The target is a 4'-phosphopantetheinyl transferase domain-containing protein from Bacillota.

Target sequence: MAIKTFILENYPEKEKRHAAVEKAIKEYLENDKVEVLYTSKGKPYIKGTSTEKFISVTTTGTIMLCIFSDMPVGIDGEHLGRFGPENKTDYTALSERFFSEEEAEYVRDGDGDPMRFVRIWVRKEAYVKLTGKGLADFPNFSVTDGERFFAKVNGVPIKKFNINFPGNVDYLFAIAGAE

Starting minibinder: SKLTPRQKLAQRKRWVYQTKQAIRYVESLGHTDSPDYINYMEFLNAELKKLKQQVKELEIEVA

All structures and binding outcomes here are computed predictions, not measurements.

## Mutant 1: Q18L

Problem: Is Q18L, in the binder's first helix, enhancing, neutral or detrimental to affinity?

Solution: Detrimental, by prediction. Glutamine hydrogen-bonds to target E96, whereas leucine can only lean against target A93 and R97. The binder shifts and its Y17 loses contacts, suggesting that the polar link helps position the starting design.

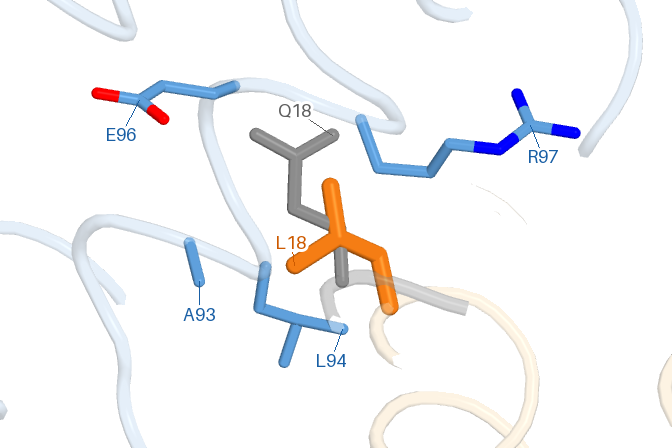
Q18L near target A93, E96 and R97, with the old side chain gray, the new one orange and target residues blue. The close-ups each come from a single predicted structure, whose polar contacts are dashed; some don't hold up in repeat predictions, and the text doesn't count them.

## Mutant 2: A22G

Problem: Claim: A22G, in the first helix, binds better than the running best. Agree or disagree?

Solution: Disagree; it is predicted to be about equal. Alanine rests against target R97 and F98, while glycine only grazes target L94 and F98. A new salt bridge from binder E47 to target R97 may compensate. The starting design stays.

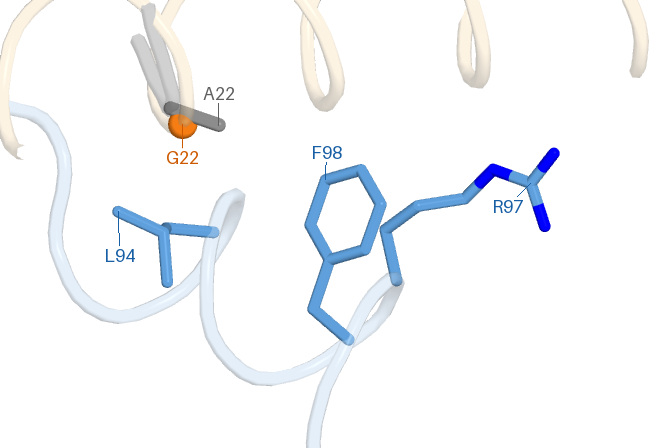
A22G near target L94, R97 and F98.

## Mutant 3: W15Q

Problem: How does W15Q, in the first helix, alter recognition of the target?

Solution: Predicted recognition improves, making this the running best. Neither side chain touches the target consistently. Binder Y25 gains contact with target F98 while some hydrogen bonds elsewhere disappear, so the contacts offer no clear explanation.

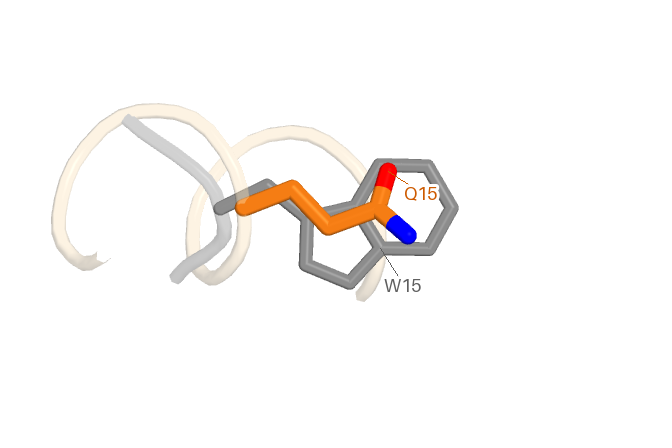
W15Q, with no target residue close enough to draw.

## Mutant 4: Y17G, A22Q, Y25E

Problem: Would you expect Y17G, A22Q and Y25E, all in the first helix, to destabilise the complex?

Solution: Yes, the predicted loss is large, and the binder cannot be placed reliably. Binder Y17 had hydrogen-bonded to target D90, A22 lay against target F98, and Y25 nestled among target L94, F98, F117 and W121. Glutamate probably suits that hydrophobic patch poorly, but no swap can be blamed individually.

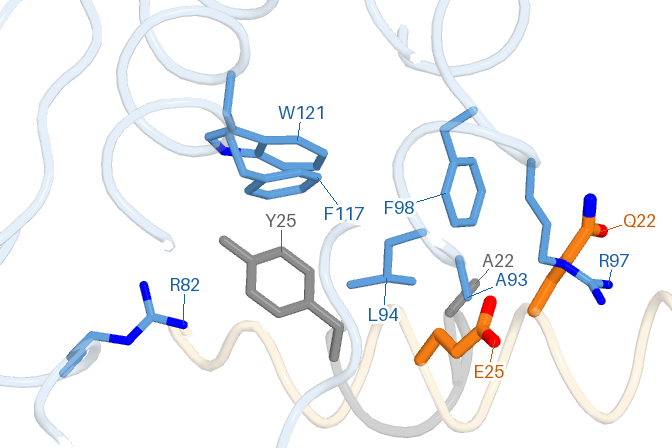
Y25E and A22Q near target L94, F98, F117 and W121.

## Mutant 5: F43I

Problem: Would F43I, in the binder's second helix, help or hurt the interaction?

Solution: Neither, really, in the prediction. Phenylalanine merely brushes target R97, and isoleucine brushes target A136. In this pose there seems little to lose, and F43 stays.

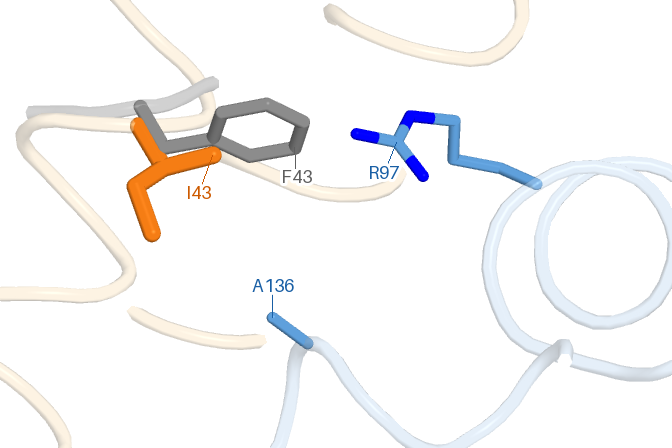
F43I near target R97 and A136.

## Mutant 6: A22Y, L29K, Y40K

Problem: Are A22Y, L29K and Y40K, spread over both helices, together enhancing, neutral or detrimental?

Solution: Predicted to be enhancing; this becomes the running best, in a shifted pose. Binder Y22 reaches beyond alanine's contacts to target L94, W121 and L135. Position 29 leaves target W121 for a salt bridge with target E78 and a hydrogen bond to the target's G77 backbone. Position 40 trades target F98, L135 and A136 for W121 and a salt bridge with E125. The lysines plausibly complement these acidic sites, though this mutant cannot apportion credit.

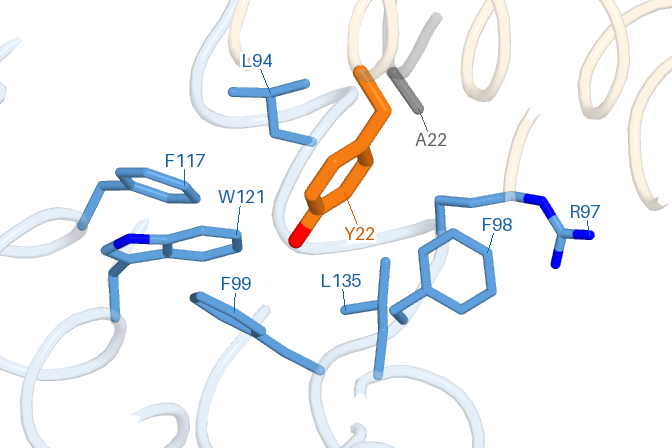
A22Y near target L94, R97, F98, W121 and L135.

## Mutant 7: D36N, F43M, E47R

Problem: Claim: D36N, F43M and E47R, along the second helix, make a better binder. Agree or disagree?

Solution: Disagree; predicted binding is far worse. Binder D36 had paired with target K129, despite lying near the like-charged target D76. Binder F43 had covered target F98, L135 and A136, and E47 had paired with target R97. The pose moves and none of the replacements keeps a lasting contact. Lost charge pairing and lost hydrophobic contact could both contribute.

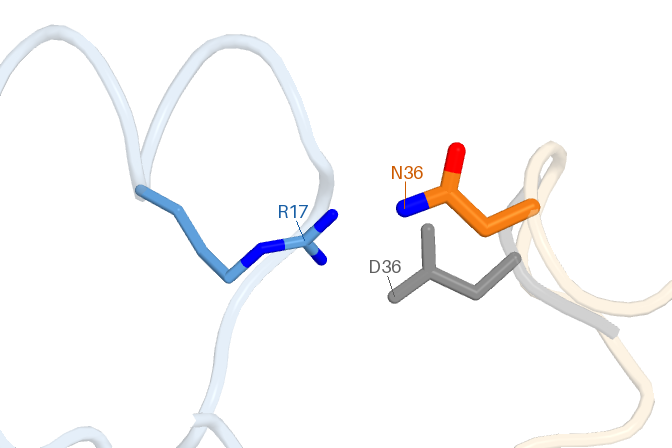
D36N near target R17, with the old binder overlaid on the new pose.

## Mutant 8: S28A

Problem: How does S28A, late in the first helix, alter recognition?

Solution: Predicted recognition is essentially unchanged. Serine's hydrogen bond to target R82 gives way to a glancing contact, so that bond appears dispensable. The running best keeps S28.

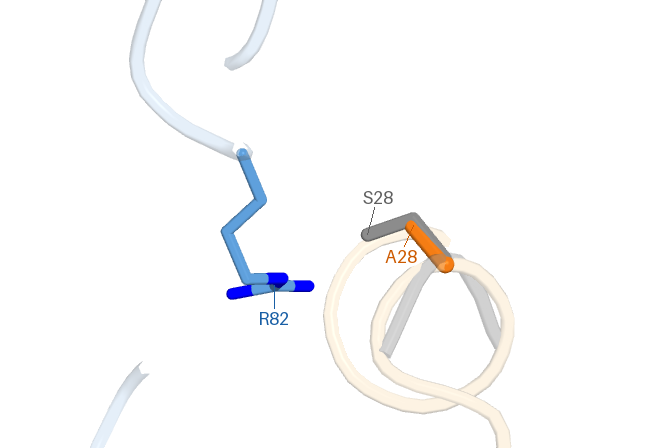
S28A beside target R82.

## Mutant 9: P35A

Problem: Would you expect P35A, at the start of the second helix, to destabilise the complex?

Solution: No, predicted stability stays about the same. Both residues sit against target G42, so the proline ring seems unnecessary for that contact. The swap is not kept.

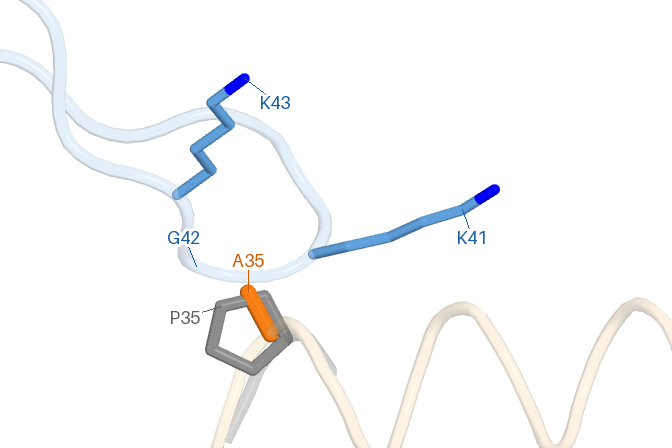
P35A near target K41, G42 and K43.

## Mutant 10: Y22I

Problem: Would Y22I, in the first helix, help or hurt?

Solution: Neither, by prediction, so Y22 stays. Isoleucine loses target R97 but retains target L94, F98, W121 and L135. This largely hydrophobic site apparently needs no aromatic ring.

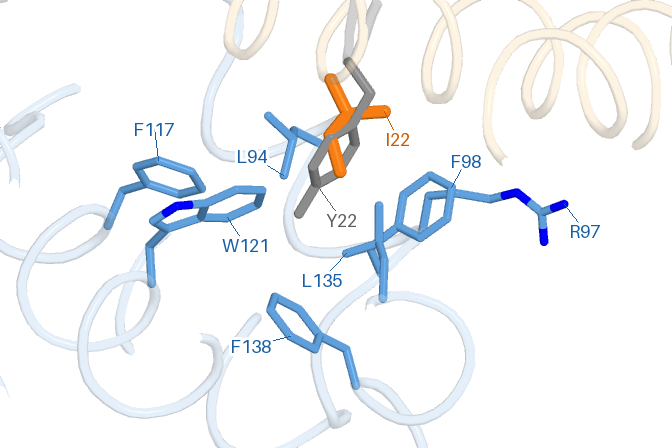
Y22I near target L94, F98, W121 and L135.

## Mutant 11: F43A

Problem: Is F43A, in the second helix, enhancing, neutral or detrimental?

Solution: Strongly detrimental, by prediction. Alanine gives up the ring's contacts with target F98, L135 and A136, and binder K29 loses its hold on target T60 and G77. F43I was tolerated when this position hardly met the target; since the pose changed in mutant 6, its bulk seems to support the interface.

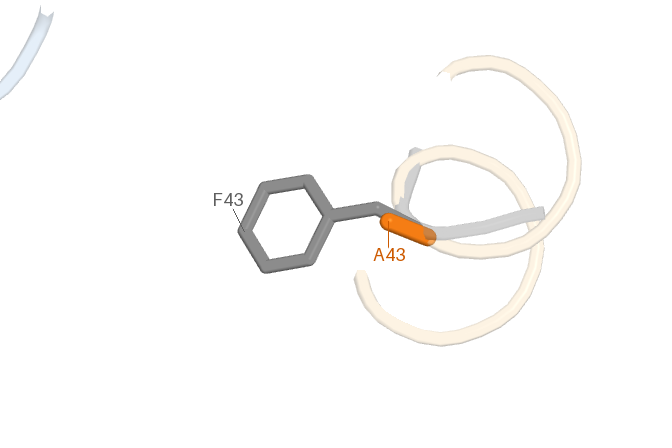
F43A, with the old binder overlaid on the new pose and no target residue close enough to draw.

## Mutant 12: Y22A

Problem: Claim: Y22A, restoring the first helix's original alanine, beats the running best. Agree or disagree?

Solution: Agree; it is predicted to bind better and becomes the running best. Alanine keeps only target L94 and F98, but binder R14 gains a salt bridge with target E96, and binder Y17 and Q21 gain contacts with target D90. Y22I made those same gains without improving, so they cannot be the whole explanation. The reversal does suggest that mutant 6 owed its advance to one or both lysines.

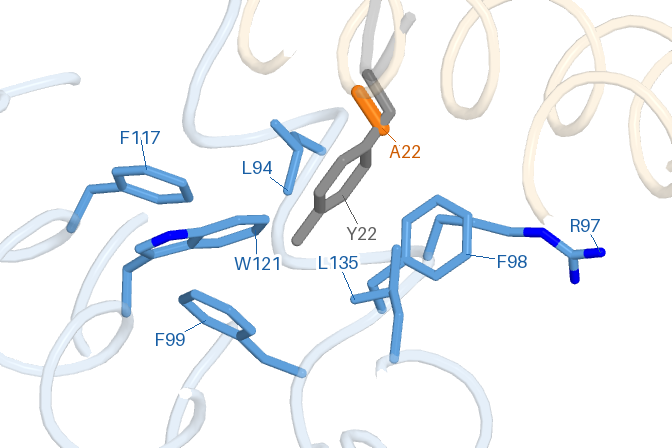
Y22A near target L94, R97, F98 and W121.

## Mutant 13: Q18W

Problem: How does Q18W, in the first helix, alter recognition?

Solution: Predicted recognition worsens. Tryptophan keeps glutamine's contacts with target A93 and R97 and adds target E96, but binder R14 loses its salt bridge to E96. Together with Q18L, this suggests that hydrophobic replacements suit this charged surface poorly.

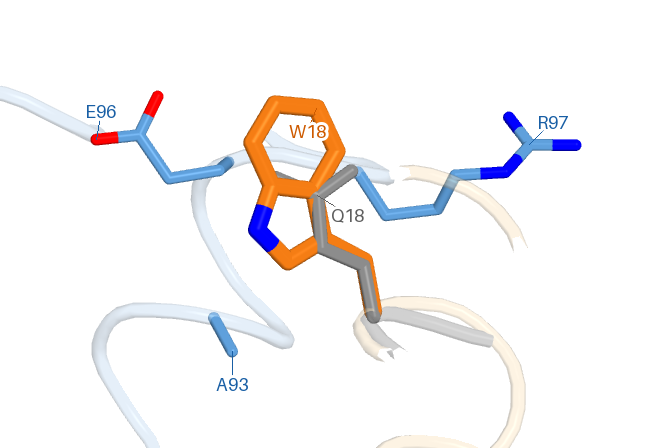
Q18W near target A93, E96 and R97.

## Mutant 14: Y17A, K29V, D36V

Problem: Would you expect Y17A, K29V and D36V, across both helices, to destabilise the complex?

Solution: Yes, severely, in the prediction. Binder position 17 loses target D90 and A93, and position 36 loses its salt bridge with target K129. Valine at 29 touches only target R82, abandoning T60, G77 and E78. These short nonpolar side chains cannot replace the polar bonds, though each swap's share of the loss is unknown.

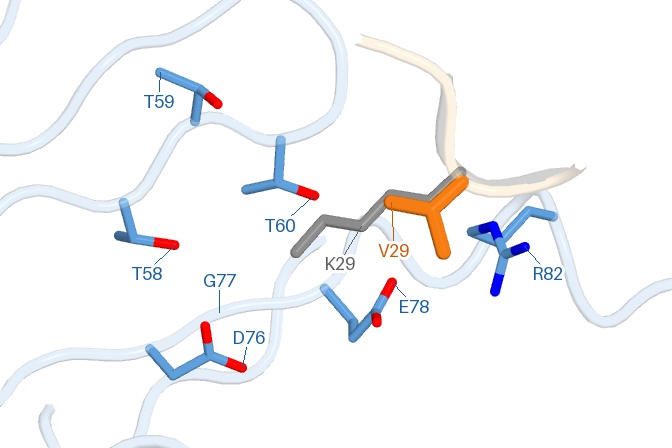
K29V near target T60, G77, E78 and R82.

## Mutant 15: L44F

Problem: Would L44F, in the second helix, help or hurt?

Solution: Neither, really, as modelled. Phenylalanine keeps leucine's contacts with target F98 and L135 and adds target W121. Either hydrophobic side chain seems adequate, and L44 stays.

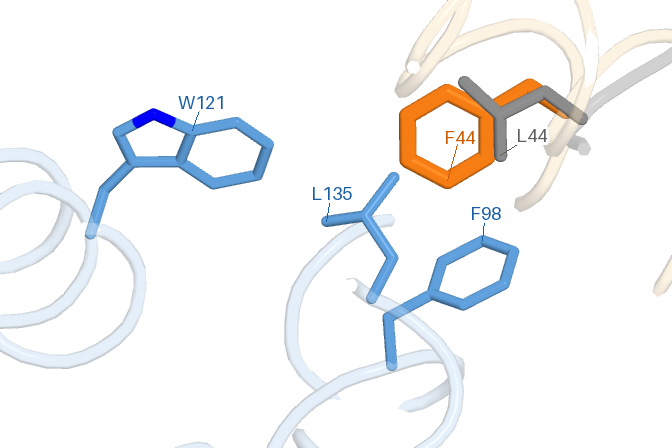
L44F near target F98, W121 and L135.

## Mutant 16: E27K, K40N, V62A

Problem: Are E27K, K40N and V62A together enhancing, neutral or detrimental?

Solution: Predicted to be neutral, so none is kept. Binder positions 27 and 62, in the first and second helices, make no lasting target contact before or after. Asparagine at 40 replaces the salt bridge to target E125 with a hydrogen bond, and touches target L135 instead of W121. A positive charge there appears optional.

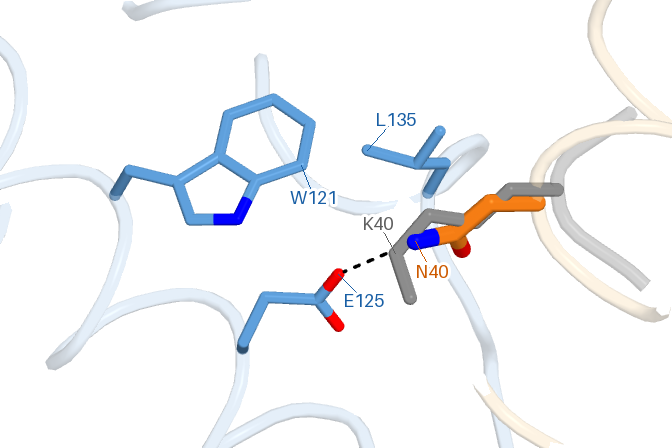
K40N near target W121, E125 and L135.

## Mutant 17: Q15H, K40R, L51V

Problem: Claim: Q15H, K40R and L51V, across both helices, improve on the running best. Agree or disagree?

Solution: Disagree; predicted binding is about equal. Binder position 15 still lies against target R97, and position 51 still only skims it. Arginine at 40 keeps the salt bridge to target E125, adds one to target D76, and trades target W121 for L135. The extra charge pairing brings no evident gain in this combination.

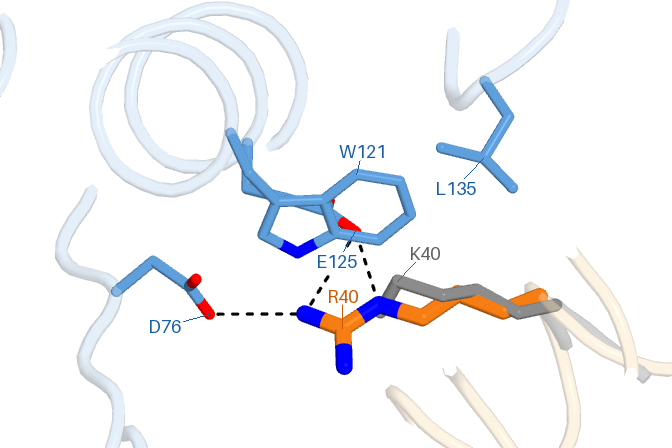
K40R near target D76, W121, E125 and L135.

## What the target wants

The best design overall is mutant 12, carrying W15Q, L29K and Y40K. It is predicted to bind far better than the start, with a confidently modelled interface.

Final sequence: SKLTPRQKLAQRKRQVYQTKQAIRYVESKGHTDSPDYINKMEFLNAELKKLKQQVKELEIEVA

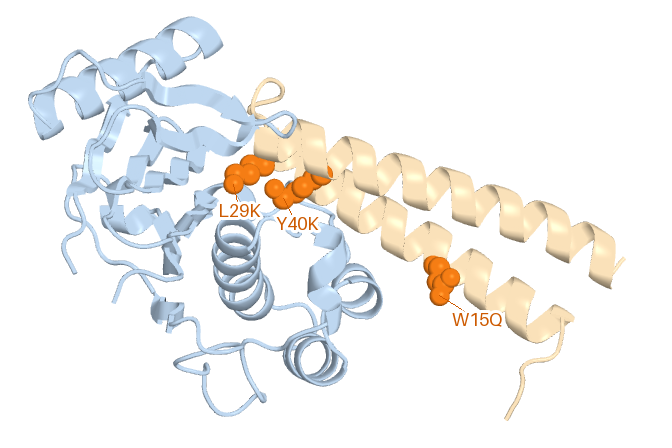
The final complex, with the target pale blue, the binder pale orange and side chains differing from the start as orange spheres.

The predictions favor a hydrophobic centre bordered by polar partners. On the binder's first helix, Y25 lies among target F83, Y91, L94, F117 and W121 and hydrogen-bonds to target E78, while Y17 engages target D90. Both tyrosines look worth keeping, though they were changed only alongside other swaps. Alanine is favored over tyrosine at binder position 22, glutamine over tryptophan at 15, and glutamine over leucine or tryptophan at 18.

On the second helix, the predictions favor a bulky F43 against target L135 and A136, with leucine or phenylalanine at 44 against target F98.

The polar partners are binder K29 for target E78 and a hydrogen-bond donor at 40 for target E125, where lysine, asparagine and arginine all appear workable. Binder R14, D36 and E47 pair with target E96, K129 and R97, respectively, while binder positions 28 and 35 tolerate alanine.

The predictions argue against shrinking F43 to alanine, stripping several polar contacts at once, or adding bulk simply to touch more of the target.